# Editing a minibinder against a Tilletia CENP-V/GFA domain-containing protein

Target (possibly one domain of the full protein): MPLLGSCLCKAVQVQVADDVLPLKFAQCFCQNCATSHSAPGCIVAGMLTKFVTITGPTTEYCDLETDSGKAVKRAFCPTCGTPIRSWPEIHPEVTALRGGLFARSSAAEDTAQKRGHDFVFSAPVEEMYTERRERQFPWLAAQSGAKQWARKGDY

Starting binder, 65 residues: GKDVNTEEFGKTLREATYEAYYAVEDNDADKILAFVKARLEENGYTDATDEAIRKGIKETRAMPI

Folding the sequences together gives this model.
């Protein structure tokens, strides 16, 4: 059963294929995420773009002010402003889907994610840019059990 | 095997890496490597070393998003 999500005004609809369910989330504390979401620690799920179907109008912002200097594309609903996804401009086969799209979603009837009828977010498996969390949001605790990256993806 | 110094190889490796994180339940590094290597071989890339594949996996995970 595919997972469905939407922007605030519902003009943008998102469908996630069973292949990437249950979603694996990461929490990102970088300044770009905090600014674009007006909130610390945005929830994202990385996946291949082919597993996401997005319908409705989106506008793209090309963000050139990244740590790597490489462009990141950021899509959002032009009507309500809801962030939809981001991806590296040169690698459009990958997507970072914004977890807030599922905040009003229903739980699948047959999954361990049931809590009444609401979709239940799994705990993030990674936290990224934790040095920014420590600097600007020191009241937030690190999530136990998640991999902690001071910056993004340095393995 | 097919030439591993091409953009097509890089794309196949990145795709396999994203697939591995959903297919390998516990995210074990050796299981992820095995998965990615199998996908590369299915696409004709038999000449990539384990070291090169591990480097590609690391670079994929470090991509800005």
């Amino acid at each position: 059963m595919p997972l469905l999500g939407s922007c605030l005004c519902k003009a943008v609809q998102v469908q996630v294929a069973d292949d990437v369910l249950p979603l694996k989330f990461a929490q990102c504390f970088c300044q770009n995420c905090a600014t674009s979401h007006s909130a610390p620690g945005c929830i994202v799920a990385g996946m291949l773009t082919k597993f996401v179907t997005i319908t409705g109008p989106t506008t793209e912002y090309c963000d050139l002010e990244t740590d790597s200097g490489k462009a990141v594309k950021r899509a959002f609903c032009p009507t309500c402003g809801t962030p939809i996804r981001s991806w590296p401009e040169i690698h459009p086969e990958v997507t970072a889907l914004r977890g807030g799209l599922f905040a009003r979603s229903s739980a699948a009837e047959d999954t361990a994610q049931k809590r009444g009828h609401d979709f239940v977010f799994s705990a993030p498996v990674e936290e990224m840019y934790t040095e920014r969390r420590e600097r600007q949001f020191p009241w937030l605790a690190a999530q136990s059990g998640a991999k902690q990256w001071a910056r993004k993806g340095d393995y | 095997g097919k030439d591993v110094n091409t953009e097509e190889f890089g794309k196949t490796l990145r795709e396999a890496t994203y697939e591995a994180y959903y297919a390998v339940e516990d995210n074990d590094a050796d299981k992820i490597l095995a998965f990615v290597k199998a996908r590369l071989e299915e696409n004709g890339y038999t000449d990539a070393t384990d070291e090169a594949i591990r480097k590609g996996i690391k670079e994929t995970r470090a991509m800005p998003i």

The binder met this Tilletia protein mainly through its first helix, third helix and C-terminal tail. On helix 1, Y18 and Y22 lay against the target's G46–L48 strand and V20–K24 loop, while R14 engaged target H91 and E93. On helix 3, K58 rested on target Y155 and R61 paired with target E126. The tail, M63 to I65, reached target residues including P88, V94 and A96.

All structures and outcomes here were computed, so every statement about binding is a prediction and not a measurement. Each variant was built on, and compared with, the current lead, meaning the best design up to that point.

## R61→D and M63→H

With R61→D and M63→H, the binder was far less likely to bind, by the model, and no reliable pose emerged. R61 had formed a salt bridge with target E126, and M63 had lain against target P88, H91 and V94. Aspartate would face a like charge and histidine is more polar than methionine, so either edit could have contributed.

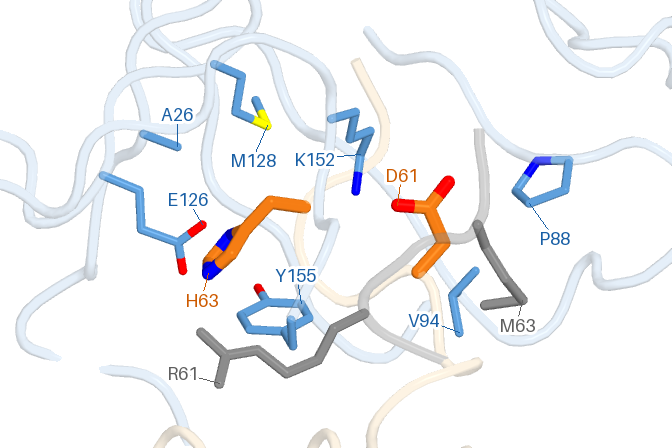
R61→D and M63→H laid onto the earlier pose near target P88, V94 and E126, with old side chains gray, new ones orange and target residues blue. The close-ups each come from a single predicted structure, whose polar contacts are dashed; the text goes by what most predictions agree on, which may be fewer bonds.

## K11→Y and K58→R

The variant carrying K11→Y and K58→R ranked higher and became the current lead. Y11 leaned on target E93, as the lysine had. R58 extended its contact from target Y155 to W149 and G153, plausibly because its flat guanidinium group suits aromatic surfaces. Binder E15 also gained a salt bridge with target K50, and the gain could not be assigned to either edit alone.

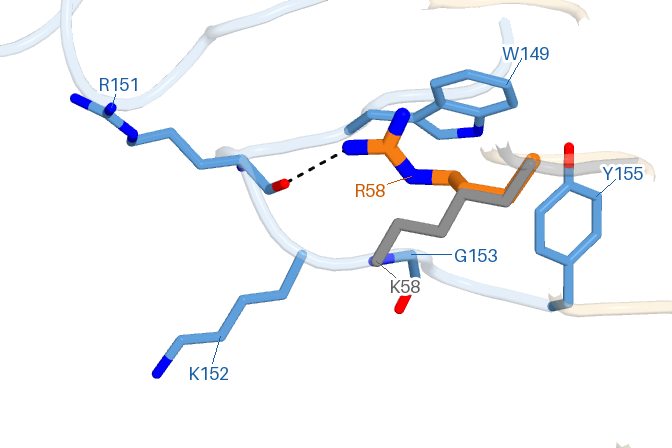
K58→R beside target W149, G153 and Y155, with the old binder laid onto the new pose.

## A62→S, P64→Y and I65→Y

Predicted affinity increased with A62→S, P64→Y and I65→Y, and all three were carried forward. S62 only grazed target M128 and K152. Y64 kept the proline's backbone hydrogen bond to target S86 and its contact with V94–A96, and added P88. Y65 retained target C28, V44, M128 and a backbone bond to R74, while adding C33 and a backbone bond to N32. The larger rings may have filled this mostly nonpolar surface better, although no edit was tested separately.

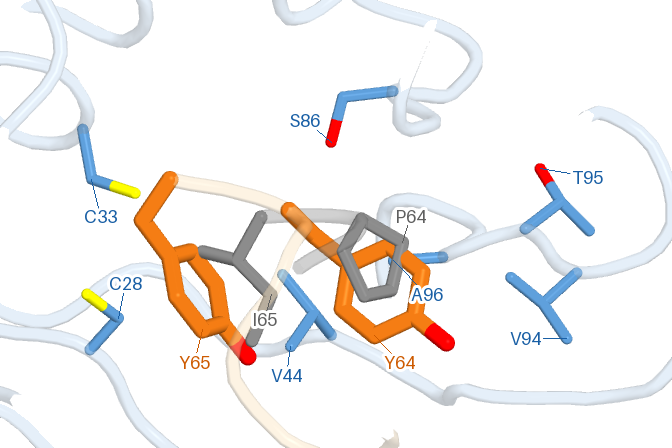
P64→Y and I65→Y among target C28, C33, V44, S86 and V94–A96.

## R14→N, V24→T and K55→L

Combining R14→N, V24→T and K55→L gave a variant that ranked far lower. N14 hydrogen-bonded to target H91 and E93, but lacked arginine's salt bridge to E93 and its packing against H91. Binder residue 24 kept its backbone bond to target K24, and residue 55 had no stable contact in either form. The change at position 14 was therefore the likeliest cause, though it was not isolated.

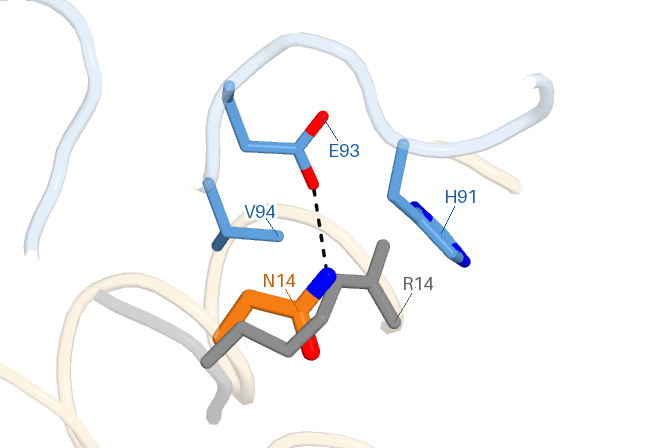
R14→N beside target H91, E93 and V94.

## Y18→I and R61→I

The edits Y18→I and R61→I made binding far less likely, by the model, and left the binder without a dependable placement. Y18 had spread across target G46, M47, L48 and V94, a surface that a smaller, branched side chain would probably cover less well. Isoleucine at 61 could not pair with target E126. The two effects could not be separated.

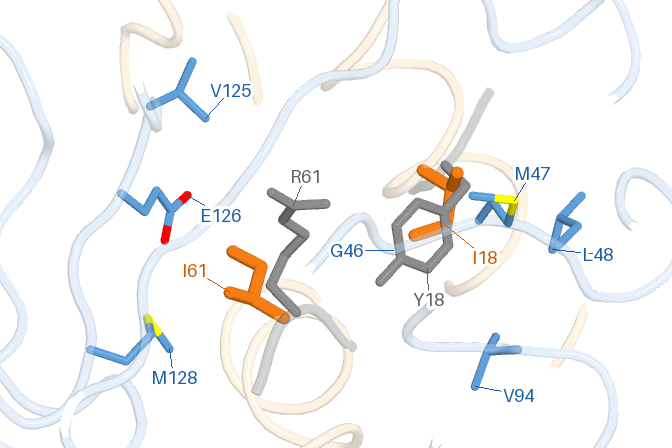
Y18→I and R61→I near target G46–L48, V94 and E126.

## N27→L

N27→L was predicted to bind more weakly. In a binder loop, N27 had hydrogen-bonded to target K24 and touched V125. Leucine kept V125 and reached target K147 and Y155, but lost K24, while binder R58 and Y65 each gave up some contact. The new nonpolar contacts apparently did not offset these losses.

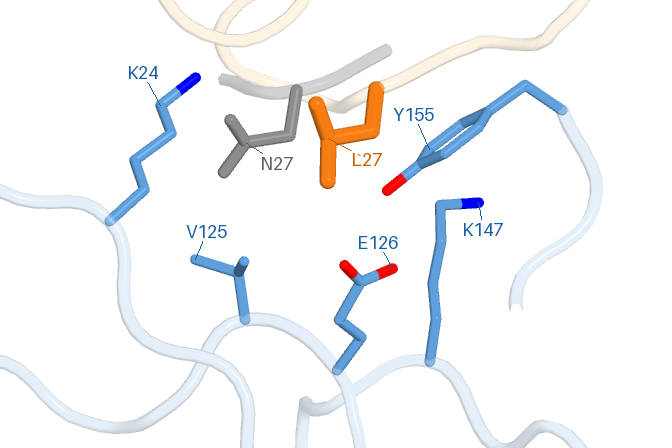
N27→L near target K24, V125, K147 and Y155.

## R14→Q

On its own, R14→Q sharply decreased predicted affinity, and the model could not settle on a pose. Glutamine can donate hydrogen bonds, but it is shorter than arginine and uncharged. The result suggested that polarity alone could not replace arginine's hold on target H91 and E93.

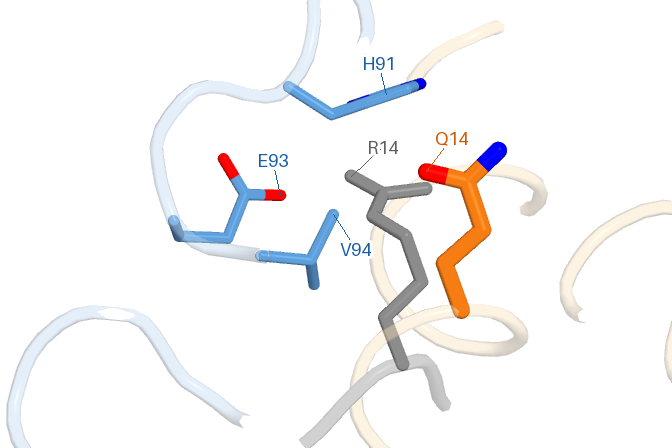
R14→Q next to target H91, E93 and V94.

## R58→M

The R58→M variant ranked lower than the current lead. Arginine had rested on target W149 and Y155, whereas methionine touched G153 and Y155 and missed W149. A flexible nonpolar chain seemed a poorer partner for these rings than a flat, positively charged group.

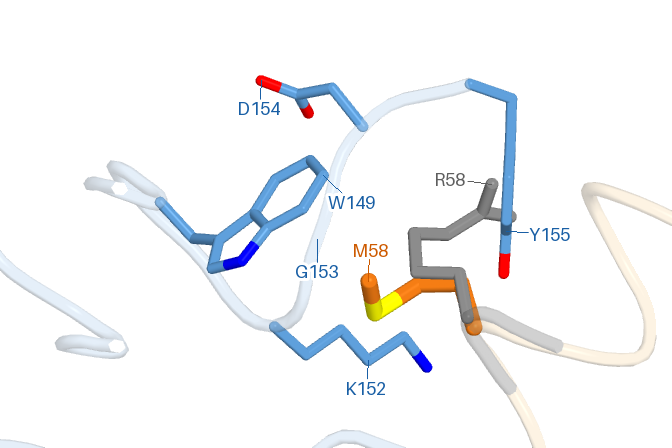
R58→M with target W149, G153 and Y155.

## R14→K and R61→K

Replacing two arginines, R14→K and R61→K, gave a variant predicted to bind much more weakly, with no trustworthy pose. Both positive charges remained, so charge alone did not meet the needs of at least one site. Arginine's longer reach and broader hydrogen-bonding group may have mattered at target H91 and E93, at E126, or at both.

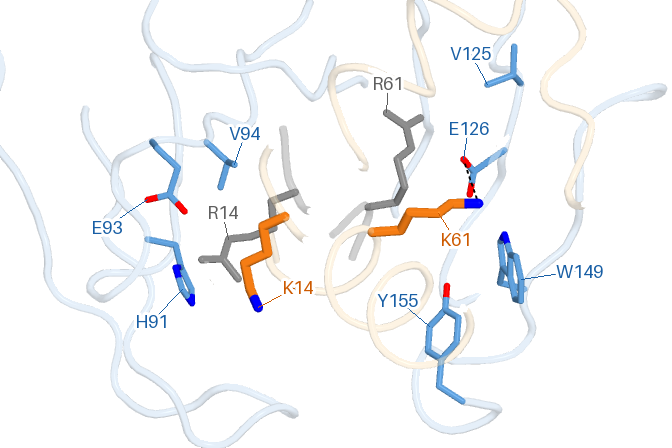
R14→K and R61→K near target H91, E93 and E126.

## E25→L

Predicted affinity decreased with E25→L. This binder loop residue only brushed target K24, whether as glutamate or leucine. Losing a negative charge near that lysine may have played a part, but the direct contacts did not explain the outcome.

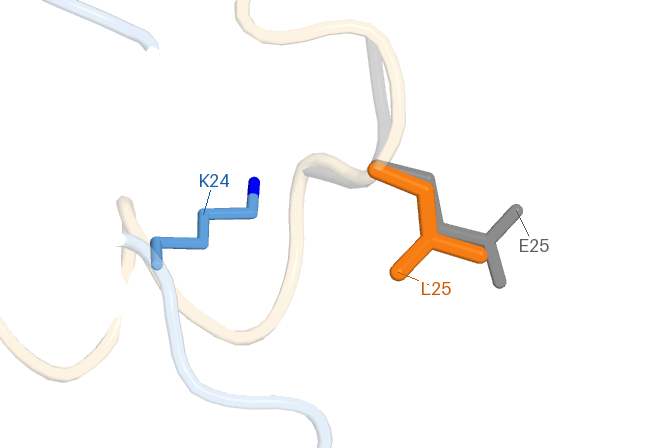
E25→L beside target K24.

## E15→D and R58→W

Together, E15→D and R58→W ranked far lower. The shorter D15 nearly lost the contact that glutamate had made with target L48. W58 kept target W149 and Y155 and added R151 and K152, while binder Y64 traded target V94 for W87. Wider contact at position 58 thus did not ensure a higher rank, though either edit could have been responsible.

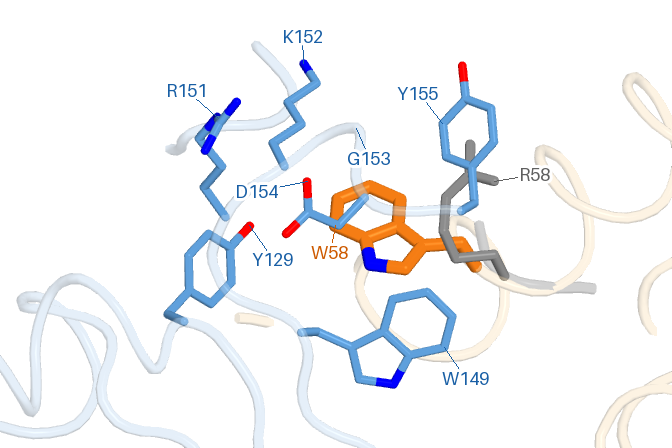
R58→W among target W149, R151, K152 and Y155.

## E25→D

With E25→D, the binder was far less likely to bind, by the model. Aspartate preserved the charge and, like glutamate, made only glancing contact with target K24. The contacts offered no explanation for so large a drop, and an effect on the binder's loop shape remained a conjecture.

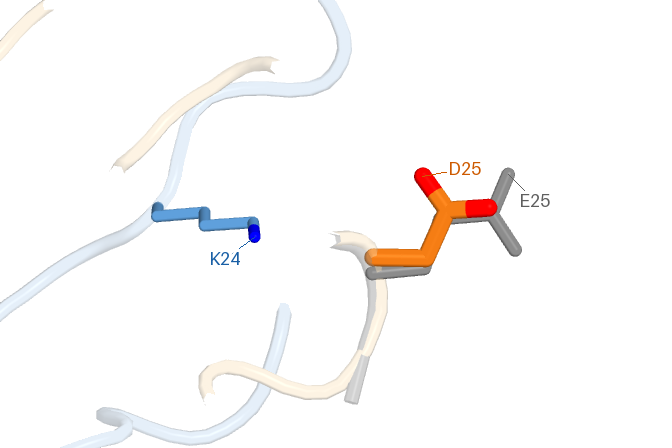
E25→D beside target K24.

## R58→E

The charge reversal R58→E was predicted to weaken binding. Glutamate still touched target Y155 but lost W149, as methionine had. This fitted a preference for a long, positively charged side chain against these aromatic residues.

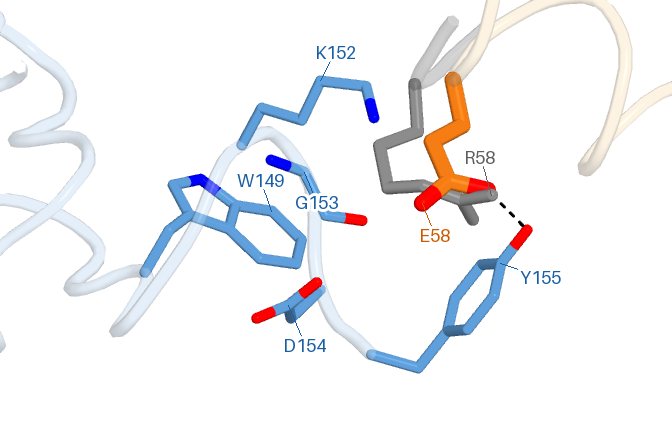
R58→E near target W149 and Y155.

## E7→K, R58→V and R61→N

A variant with E7→K, R58→V and R61→N ranked far below the current lead. Binder residue 7 lost only a marginal contact with target H91. V58 no longer reached target W149 or Y155 and merely skimmed G153, and N61 lost the salt bridge to target E126. The two shortened side chains on helix 3 were the more plausible causes.

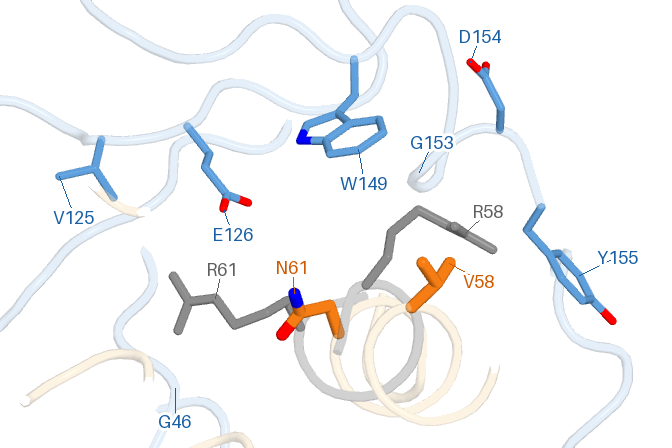
R58→V and R61→N near target E126, W149, G153 and Y155.

## R14→N and Y65→R

Predicted affinity fell steeply with R14→N and Y65→R. N14 again hydrogen-bonded to target H91 and E93 without a salt bridge. R65 kept target C28 and found C30 and Y129, but left C33, V44 and M128, and the neighboring binder Y64 lost target P88, V94 and T95. The tail appeared less well seated, but the change at position 14 might have accounted for the drop by itself.

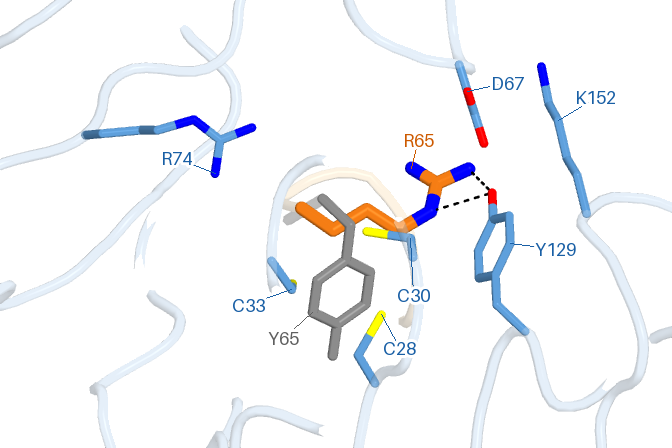
Y65→R near target C28, C30, C33, R74 and Y129.

## M63→I and Y64→F

The pair M63→I and Y64→F was predicted to bind far more weakly. I63 touched target P88 and H91 as methionine had, and F64 kept the tyrosine's packing partners. However, the backbone hydrogen bonds from binder residue 64 to target S86, and from Y65 to target N32 and R74, disappeared. Branching at 63 or loss of the hydroxyl at 64 may have shifted the tail's backbone.

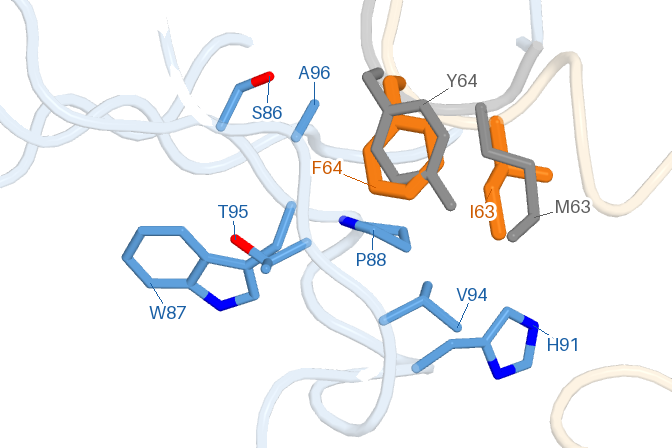
M63→I and Y64→F along target S86–P88, H91 and V94–A96.

## R61→N

R61→N alone ranked far lower. Asparagine rested on target Y155 instead of forming a salt bridge with E126, and binder R58 lost target W149. Binder N27 picked up a hydrogen bond to target E126, but this neutral contact seemed a poor substitute for the arginine.

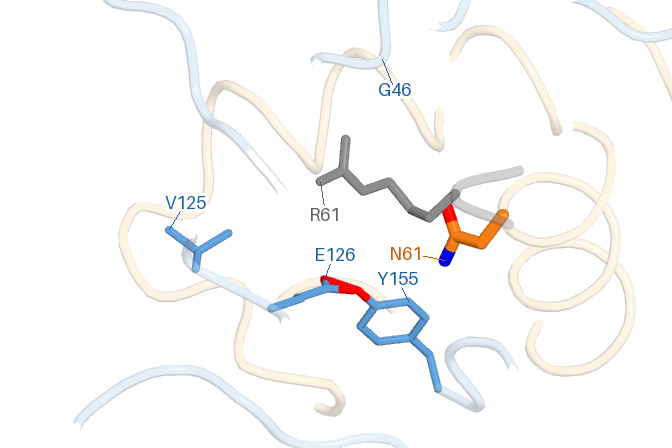
R61→N near target E126 and Y155.

## Y21→V

With Y21→V, the binder was predicted to bind more tightly, and the variant became the current lead. Valine gave up tyrosine's hydrogen bond to target E126, kept the backbone bond to target K24, and packed against that lysine. Binder Y22 gained contact with target L23 and K24, although it had also done so in several lower-ranked variants, and N27 lost target K24. In the new lead, binder R58 also formed a salt bridge with target E126, so removing the bulky ring may have made room around that glutamate.

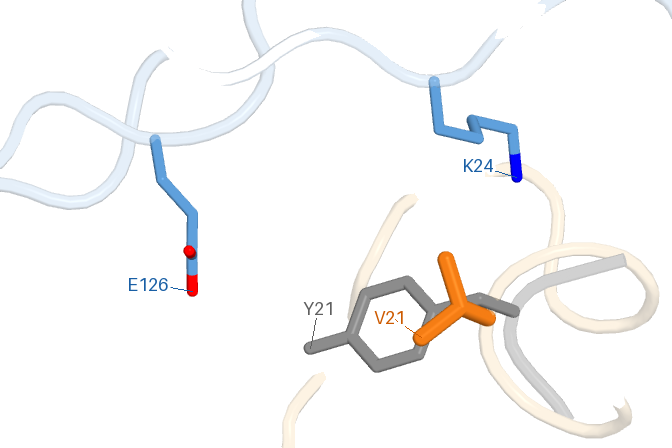
Y21→V near target K24 and E126.

## E25→K, R58→L and S62→T

The combination of E25→K, R58→L and S62→T was much less likely to bind, by the model. L58 retained target W149, G153 and Y155, but lost arginine's salt bridge to E126 and its hydrogen bond to the K152 backbone. K25 remained at the margin of target K24, now with a like charge, and T62 added target M128 to its K152 contact. The lost polar bonds at 58 offered one explanation, but edits at 25 had also lowered the ranking on their own.

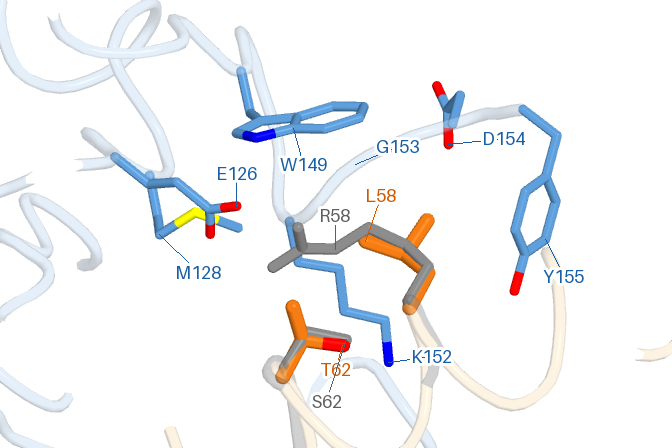
R58→L and S62→T near target E126, M128, W149, K152 and Y155.

## The final design

Best design overall: GKDVNTEEFGYTLREATYEAVYAVEDNDADKILAFVKARLEENGYTDATDEAIRKGIRETRSMYY

This design carried K11→Y, Y21→V, K58→R, A62→S, P64→Y and I65→Y. It ranked far higher than the starting binder, and its interface was predicted with confidence.

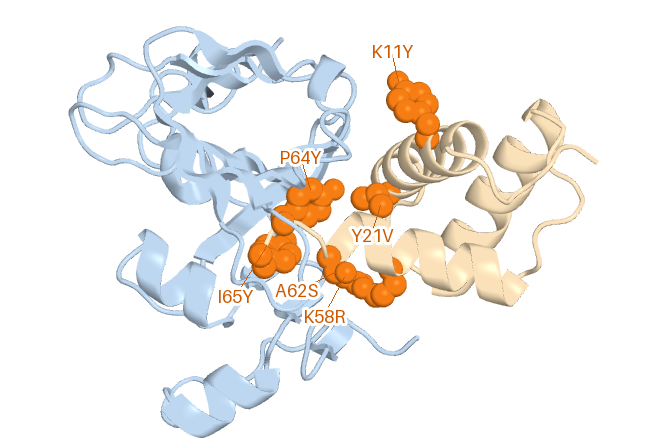
The whole final complex, with the target pale blue, the binder pale orange and side chains that differ from the start as orange spheres.

## What the predictions favored for this target

The predictions favored arginine at three binder positions: 14 against target H91 and E93, 61 against target E126, and 58 against target W149 and Y155 while also reaching E126. Neutral amides at 14 or 61 ranked far lower even as single edits, and lysines at both together did not substitute. At 58, methionine and glutamate each decreased predicted affinity.

Aromatic side chains supplied much of the modeled packing. Binder Y18 and Y22 covered the target's G46–L48 strand and V20–K24 loop, with the smaller valine preferred to tyrosine at 21. In the tail, binder M63 lay on target P88 and H91, Y64 on W87, P88 and V94–A96, and Y65 on C28, C33, V44 and M128. Y11, S62 and the tail tyrosines arrived in combined edits, so their individual contributions remained uncertain.

The predictions argued against shortening or neutralizing the arginines, placing leucine at binder position 27, and replacing binder E25, despite its slight contact with the target. They also cautioned against tail edits that preserve packing but disturb the backbone hydrogen bond to target S86.